Mutating a nanobody against a HicB family antitoxin

The target is a bacterial type II toxin-antitoxin system HicB family antitoxin: MSHKFTAIVQQHGPFWIGWIVEVPGVNGQGSTRRELLDSLRSALRQTLEMNRDDALAAAEPPYEQEMIEVEAP

The starting nanobody, numbered sequentially like the target: QVKLEESGGGSVQTGGSLRLTCAASGRTSSILLVGWFRQAPGKEREFVSGIEWSGSPLGYADSVKGRFTISRDNAKNTVDLQMNSLKPEDTAIYYCAAYGIPYSGSGGKVVTYWGQGTQVTVSS

Predicted starting complex, target first:
Amino acid sequence: MSHKFTAIVQQHGPFWIGWIVEVPGVNGQGSTRRELLDSLRSALRQTLEMNRDDALAAAEPPYEQEMIEVEAP
Amino acid sequence: QVKLEESGGGSVQTGGSLRLTCAASGRTSSILLVGWFRQAPGKEREFVSGIEWSGSPLGYADSVKGRFTISRDNAKNTVDLQMNSLKPEDTAIYYCAAYGIPYSGSGGKVVTYWGQGTQVTVSS
């Protein structure tokens, strides 16, 4: 699995704020850079899991699942 | 848009308590965190405390640690600052500020929304 995501990180006064470039709506915050990154990892995992769960619940059987891998350009 | 309104300010004697409330309205789903700041006459605005919109505190200025508590009311779009053991040096206009990214997935603009402020006066 070679799946990486890009985080934008910014400092706004005493706060760190950022988002994931590849997944719209995944945002994070913290009082330190490390806390921001942890926040982003948690939010990203939750979003990917929810999107997967929602899509699988909506799929009408019969169906199959296949794993595919996309190479980085 | 997000609009913020502070309330709960007033006058109190040294050692007293006040509870400030920051009420958010409008597109509150874009809010990531809220901070409290204060500005005394002739001084620069300074950080007091912050909290994630989800409810986890993000920190306190050293001058208020142990005396102030930030919290979020899950039943309302509000953030509270409980101020205990007040001192004359806490006298200031207190502002709340919300930091958000409007339009989920908009790609890279953090916007800060400010309230109009509420006066806190602590007399000896």

All structures here are modeled, so every effect on binding is a prediction rather than a measurement.

1. What do L33I, G50M, L58T and G105L do to the starting nanobody, our first template? L33 (CDR1) packs against target F15, I17 and Q29, and L58 (CDR2) against F15 and G30. G50 grazes target F15, and G105 the loop at P24 and G25. Result: The mutant is far less likely to bind, by the model, and has no reliable pose. Reshaping the leucines or crowding the glycine sites could each be responsible.

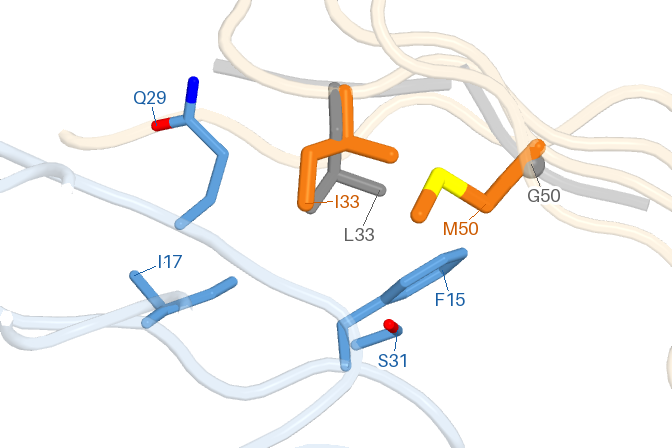
L33I and G50M near target F15, I17 and Q29, with old side chains gray, new ones orange and target residues blue. In every panel, a dashed line is a polar contact in that particular model; the text counts only contacts that most of the models share.

2. How does L58I fare alone? The template's L58 rests on target F15 and G30. Result: It is predicted to be deleterious, and the model cannot place the nanobody with confidence. Isoleucine is just as hydrophobic but branches nearer the backbone, so shape probably matters here.

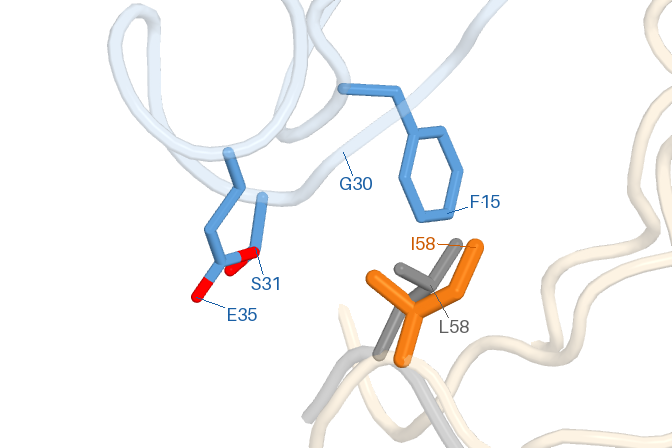
L58I beside target F15 and G30.

3. What about G35Q, Y99M, S104E and G108F? In CDR3, Y99 lies against target H12, F15 and I17. The binder's G35, S104 and G108 only brush target F15, G25 and W19, respectively. Result: The set is expected to hurt badly, and no dependable pose emerges. Losing the aromatic ring may matter, as may the bulk added at the other sites.

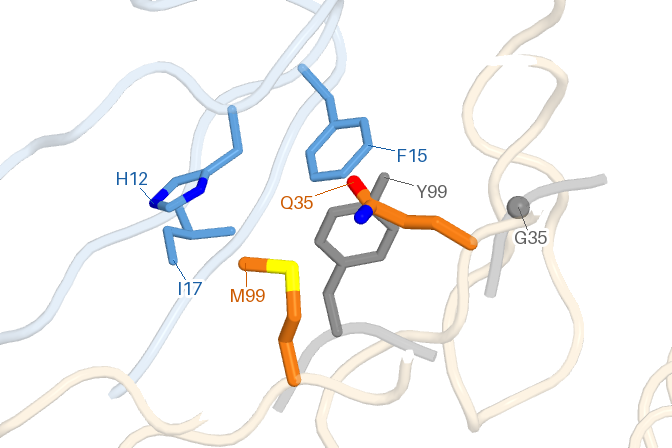
Y99M and G35Q near target H12, F15 and I17.

4. What happens with L32Y, G50M, S104Q and G107Y? L32 (CDR1) meets target N27, G50 and S104 skim target F15 and G25, and G107 has no stable contact. Result: This is a much poorer predicted binder, with an uncertain placement. Every mutation enlarges a side chain, which suggests crowding without identifying where.

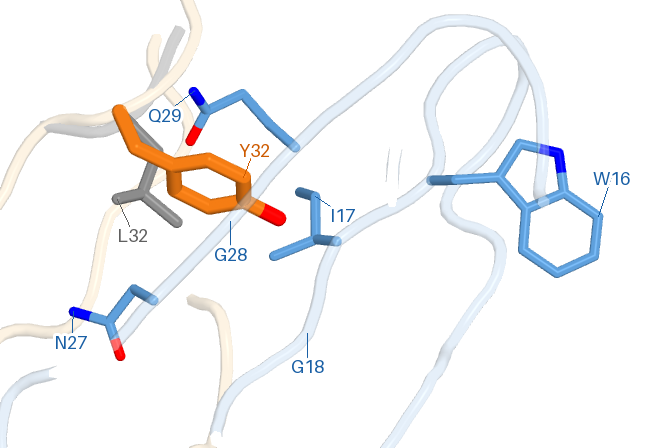
L32Y, overlaid on the template's pose, near target I17, N27 and Q29.

5. Does T112V matter? T112, in CDR3, makes no lasting contact with the target. Result: The mutation is predicted to be neutral and is not kept. Valine stays clear of the target too, so exchanging a hydroxyl for a methyl seems to count for little.

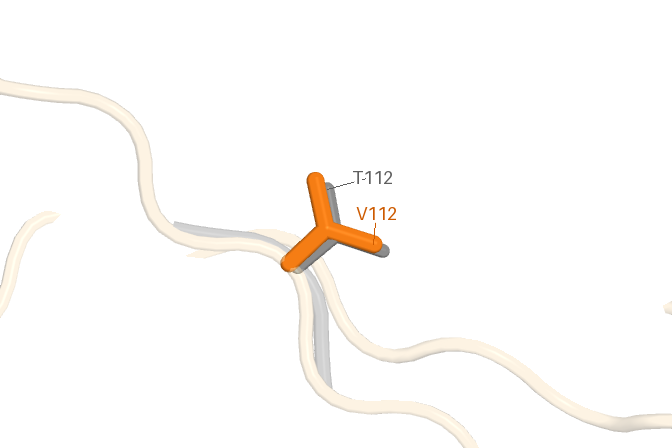
T112V, with no target residue close enough to show.

6. What is the effect of L33G, L58S, G105F and G107L? The two leucines share target F15, with L33 also reaching I17 and Q29, and L58 reaching G30. G105 grazes target P24 and G25, while G107 holds no contact. Result: The mutations are predicted to destabilize the complex severely, leaving no trustworthy pose. Stripping hydrophobic cover from target F15 is a plausible cause, though the CDR3 changes may contribute.

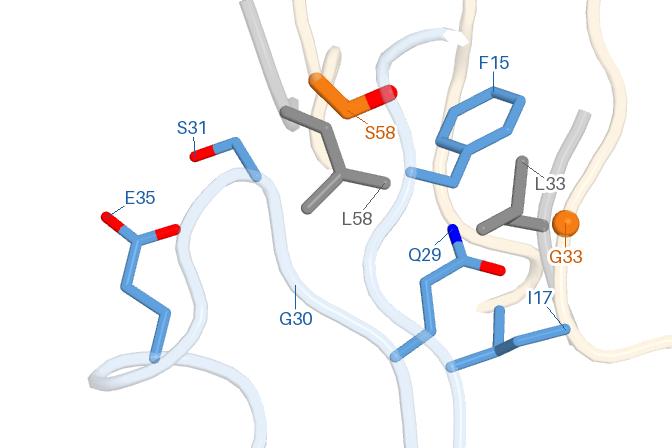
L58S and L33G around target F15, I17, Q29 and G30.

7. And L33P by itself? The template's L33 spans target F15, I17 and Q29, all on strands. Result: Binding becomes far less likely, by the model, which settles on no clear pose. Leucine's reach across this patch probably matters, and proline may also distort the CDR1 backbone.

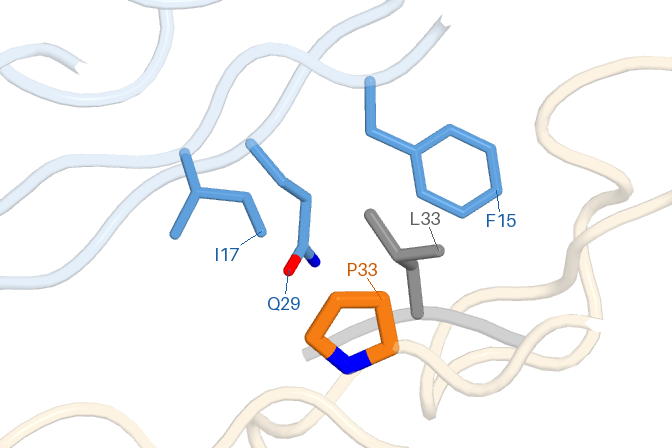
L33P facing target F15, I17 and Q29.

8. What does V110Y do? V110, in CDR3, sits against target H12 and I17. Result: It is predicted to be strongly deleterious, and the docking is unreliable. The site may suit a compact aliphatic side chain and lack room for a ring.

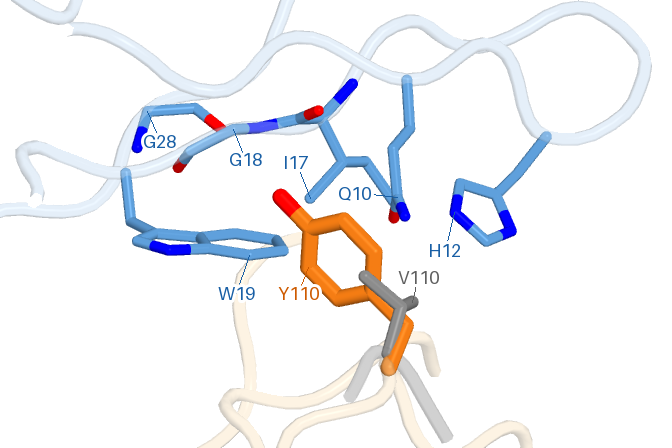
V110Y, overlaid on the template's pose, near target H12, I17 and W19.

9. How does the binder respond to S104N? S104 lies at the fringe of the interface, just reaching target G25. Result: Predicted binding is about the same, and the template stays. Asparagine keeps no regular contact, which suggests the serine's light touch adds little.

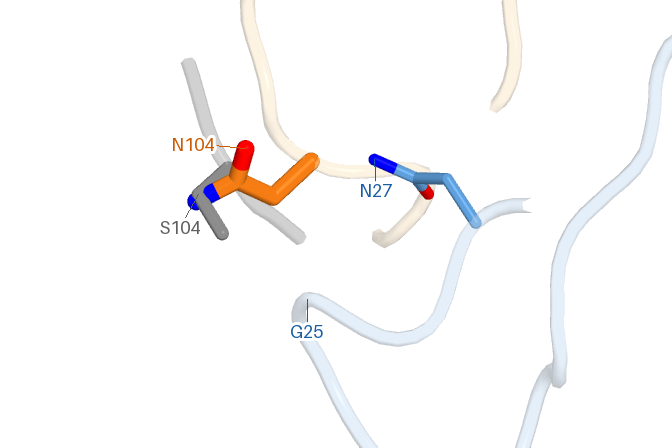
S104N near target G25 and N27.

10. What follows from L33V, Y99Q, S104P and V110I? L33, Y99 and V110 all contact target I17, and between them cover H12, F15 and Q29. S104 brushes target G25. Result: The combination is expected to hurt greatly and yields no credible pose. Changing the cover over target I17 from several sides may be too disruptive, but no single mutation can be blamed.

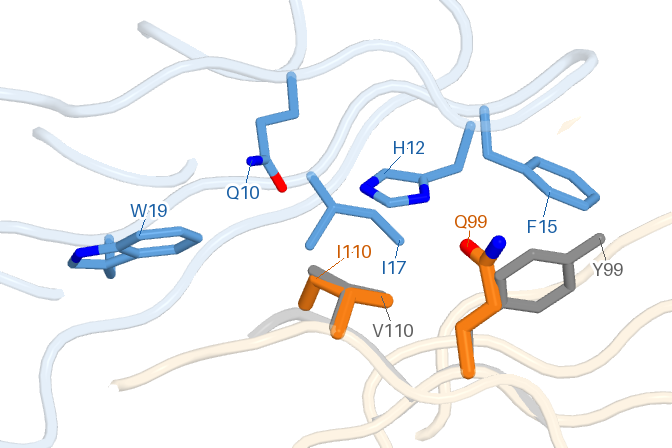
V110I and Y99Q, overlaid on the template's pose, near target H12, F15 and I17.

11. What of G105V with V110G? G105 skims target P24 and G25, and V110 packs against target H12 and I17. Result: The pair makes a far poorer predicted binder whose position is unresolved. Glycine probably leaves a gap where V110 sat, although the valine at 105 could also strain CDR3.

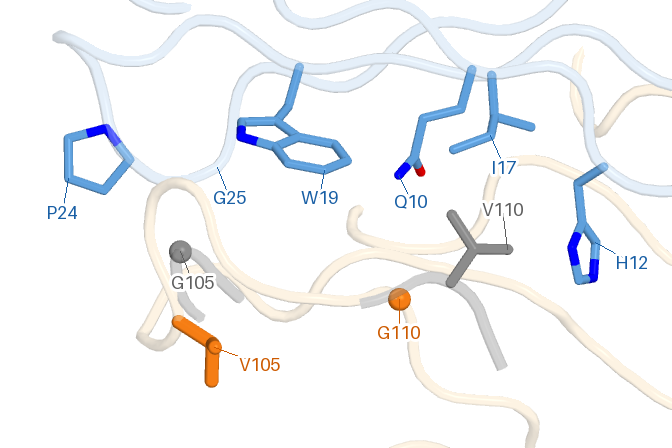
V110G and G105V near target H12, I17, P24 and G25.

12. What comes of E52A, S56K, I101V and G108P? In CDR2, E52 meets target Q29 and S56 has no stable contact. In CDR3, I101 packs against target W19 and N27, and G108 grazes W19. Result: The set is predicted to be beneficial and becomes the template. A52 and V101 keep their predecessors' partners, K56 forms a salt bridge with E35 on a target helix, and P108 settles against W19. Charge pairing and proline's fit on an aromatic face could both help, but their shares are unknown.

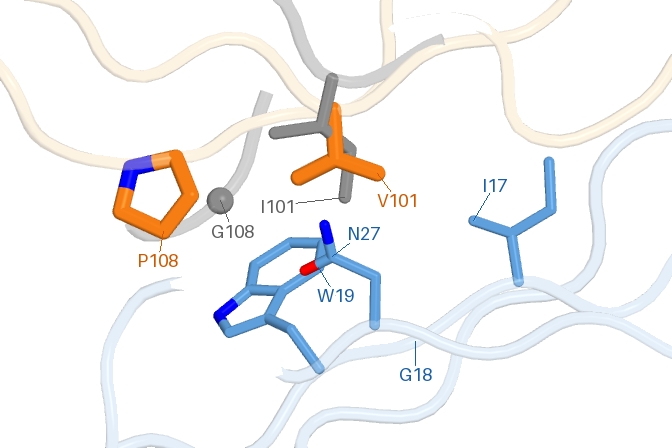
I101V and G108P beside target W19 and N27.

13. How does G100L affect this template? G100, in CDR3, has no persistent contact with the target. Result: The mutation is predicted to stabilize the complex and is carried forward. L100 makes no steady contact either, but the binder's L32 gains target I17, G28 and Q29, while Y99 loses target H12. The effect looks indirect, perhaps through firmer loops.

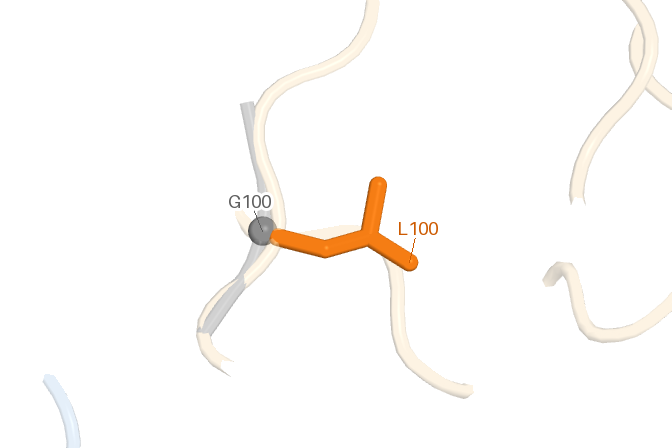
G100L, with no target residue within drawing range.

14. What do P57T and P102K change? Neither proline, in CDR2 and CDR3 respectively, holds a contact with the target. Result: The pair is expected to help and joins the template. Both new residues stay off the target, but the binder's Y103 now packs against target N27, and L32 gives up its recent gains. Removing a proline may let CDR3 resettle, though the two mutations are not tried separately.

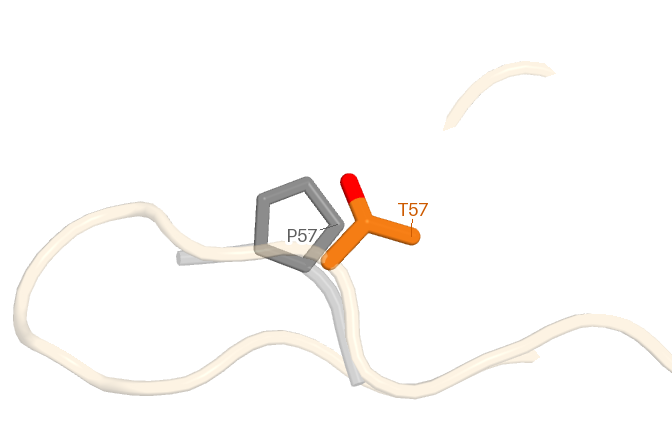
P57T, with no target residue near enough to appear.

15. How do V101I, P108S, V110I and T112L perform? V101 touches target W19 and N27, P108 touches W19, and V110 touches H12 and I17. T112 has no regular partner. Result: This mutant is much less likely to bind, by the model, and is dropped. I101 adds target I17, I110 adds Q10 and W19, and S108 stays on W19. However, the binder's framework F37 loses target F15, and Y103 loses N27. The larger side chains may nudge the nanobody out of its fit.

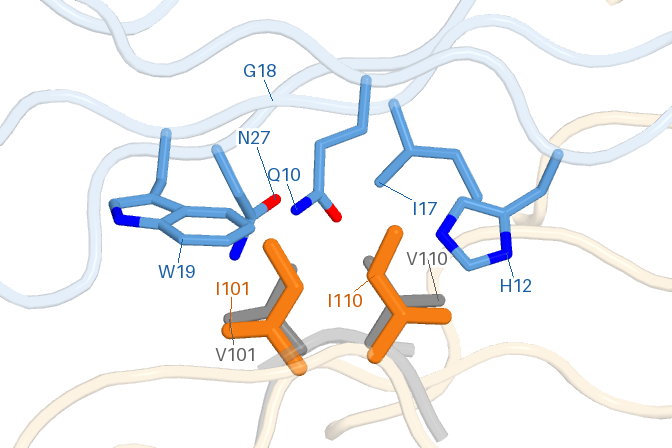
V110I and V101I near target Q10, H12, I17, W19 and N27.

16. What is the outcome of V34I, A52E, V101I and P108S? V34 (CDR1) has no steady contact, A52 meets target Q29, V101 meets W19 and N27, and P108 lies on W19. Result: The set is predicted to be deleterious and is not kept. E52 hydrogen-bonds to target Q29, I101 adds I17, S108 retains W19, and I34 stays off the target. These contacts do not explain the decline. V101I and P108S also appear in mutant 15, which makes them suspects without proving it.

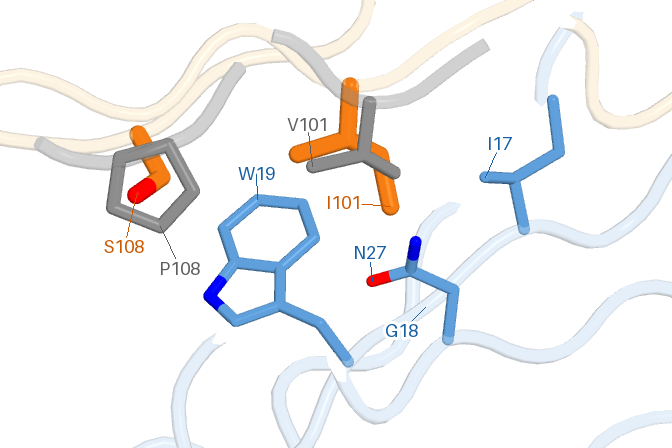
V101I and P108S near target I17, W19 and N27.

The best design is mutant 14, carrying E52A, S56K, P57T, G100L, I101V, P102K and G108P: QVKLEESGGGSVQTGGSLRLTCAASGRTSSILLVGWFRQAPGKEREFVSGIAWSGKTLGYADSVKGRFTISRDNAKNTVDLQMNSLKPEDTAIYYCAAYLVKYSGSGPKVVTYWGQGTQVTVSS

It is a far better predicted binder than the starting nanobody, with moderate confidence in the modeled interface.

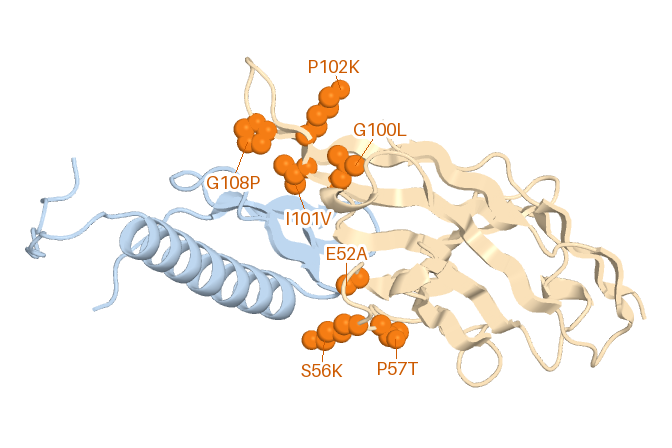
The final complex, with the target pale blue, the binder pale orange and side chains that differ from the start as orange spheres.

The predictions favor close, mostly hydrophobic packing on the target's strands. Target F15 is covered by the binder's L33, F37, F47, L58 and Y99, and target I17 by L33, Y99 and V110. Single mutations support leucine at 33 and 58 and a compact valine at 110.

Target W19 takes the binder's V101 and P108, and target Q29 takes the small A52, though these arrive together and lack individual tests. At the polar edge, the binder's Y103 packs against target P24, G25 and N27, hydrogen-bonding to N27 and the G25 backbone. The salt bridge from binder K56 to target E35 is not among the final contacts, so it is less certain. Loop residues off the interface also seem to matter, with leucine favored at 100 and the threonine and lysine pair at 57 and 102.

The models argue against reshaping the leucines on target F15, putting a ring at binder position 110, or enlarging several interface side chains at once. Extra contacts alone do not make a better predicted binder.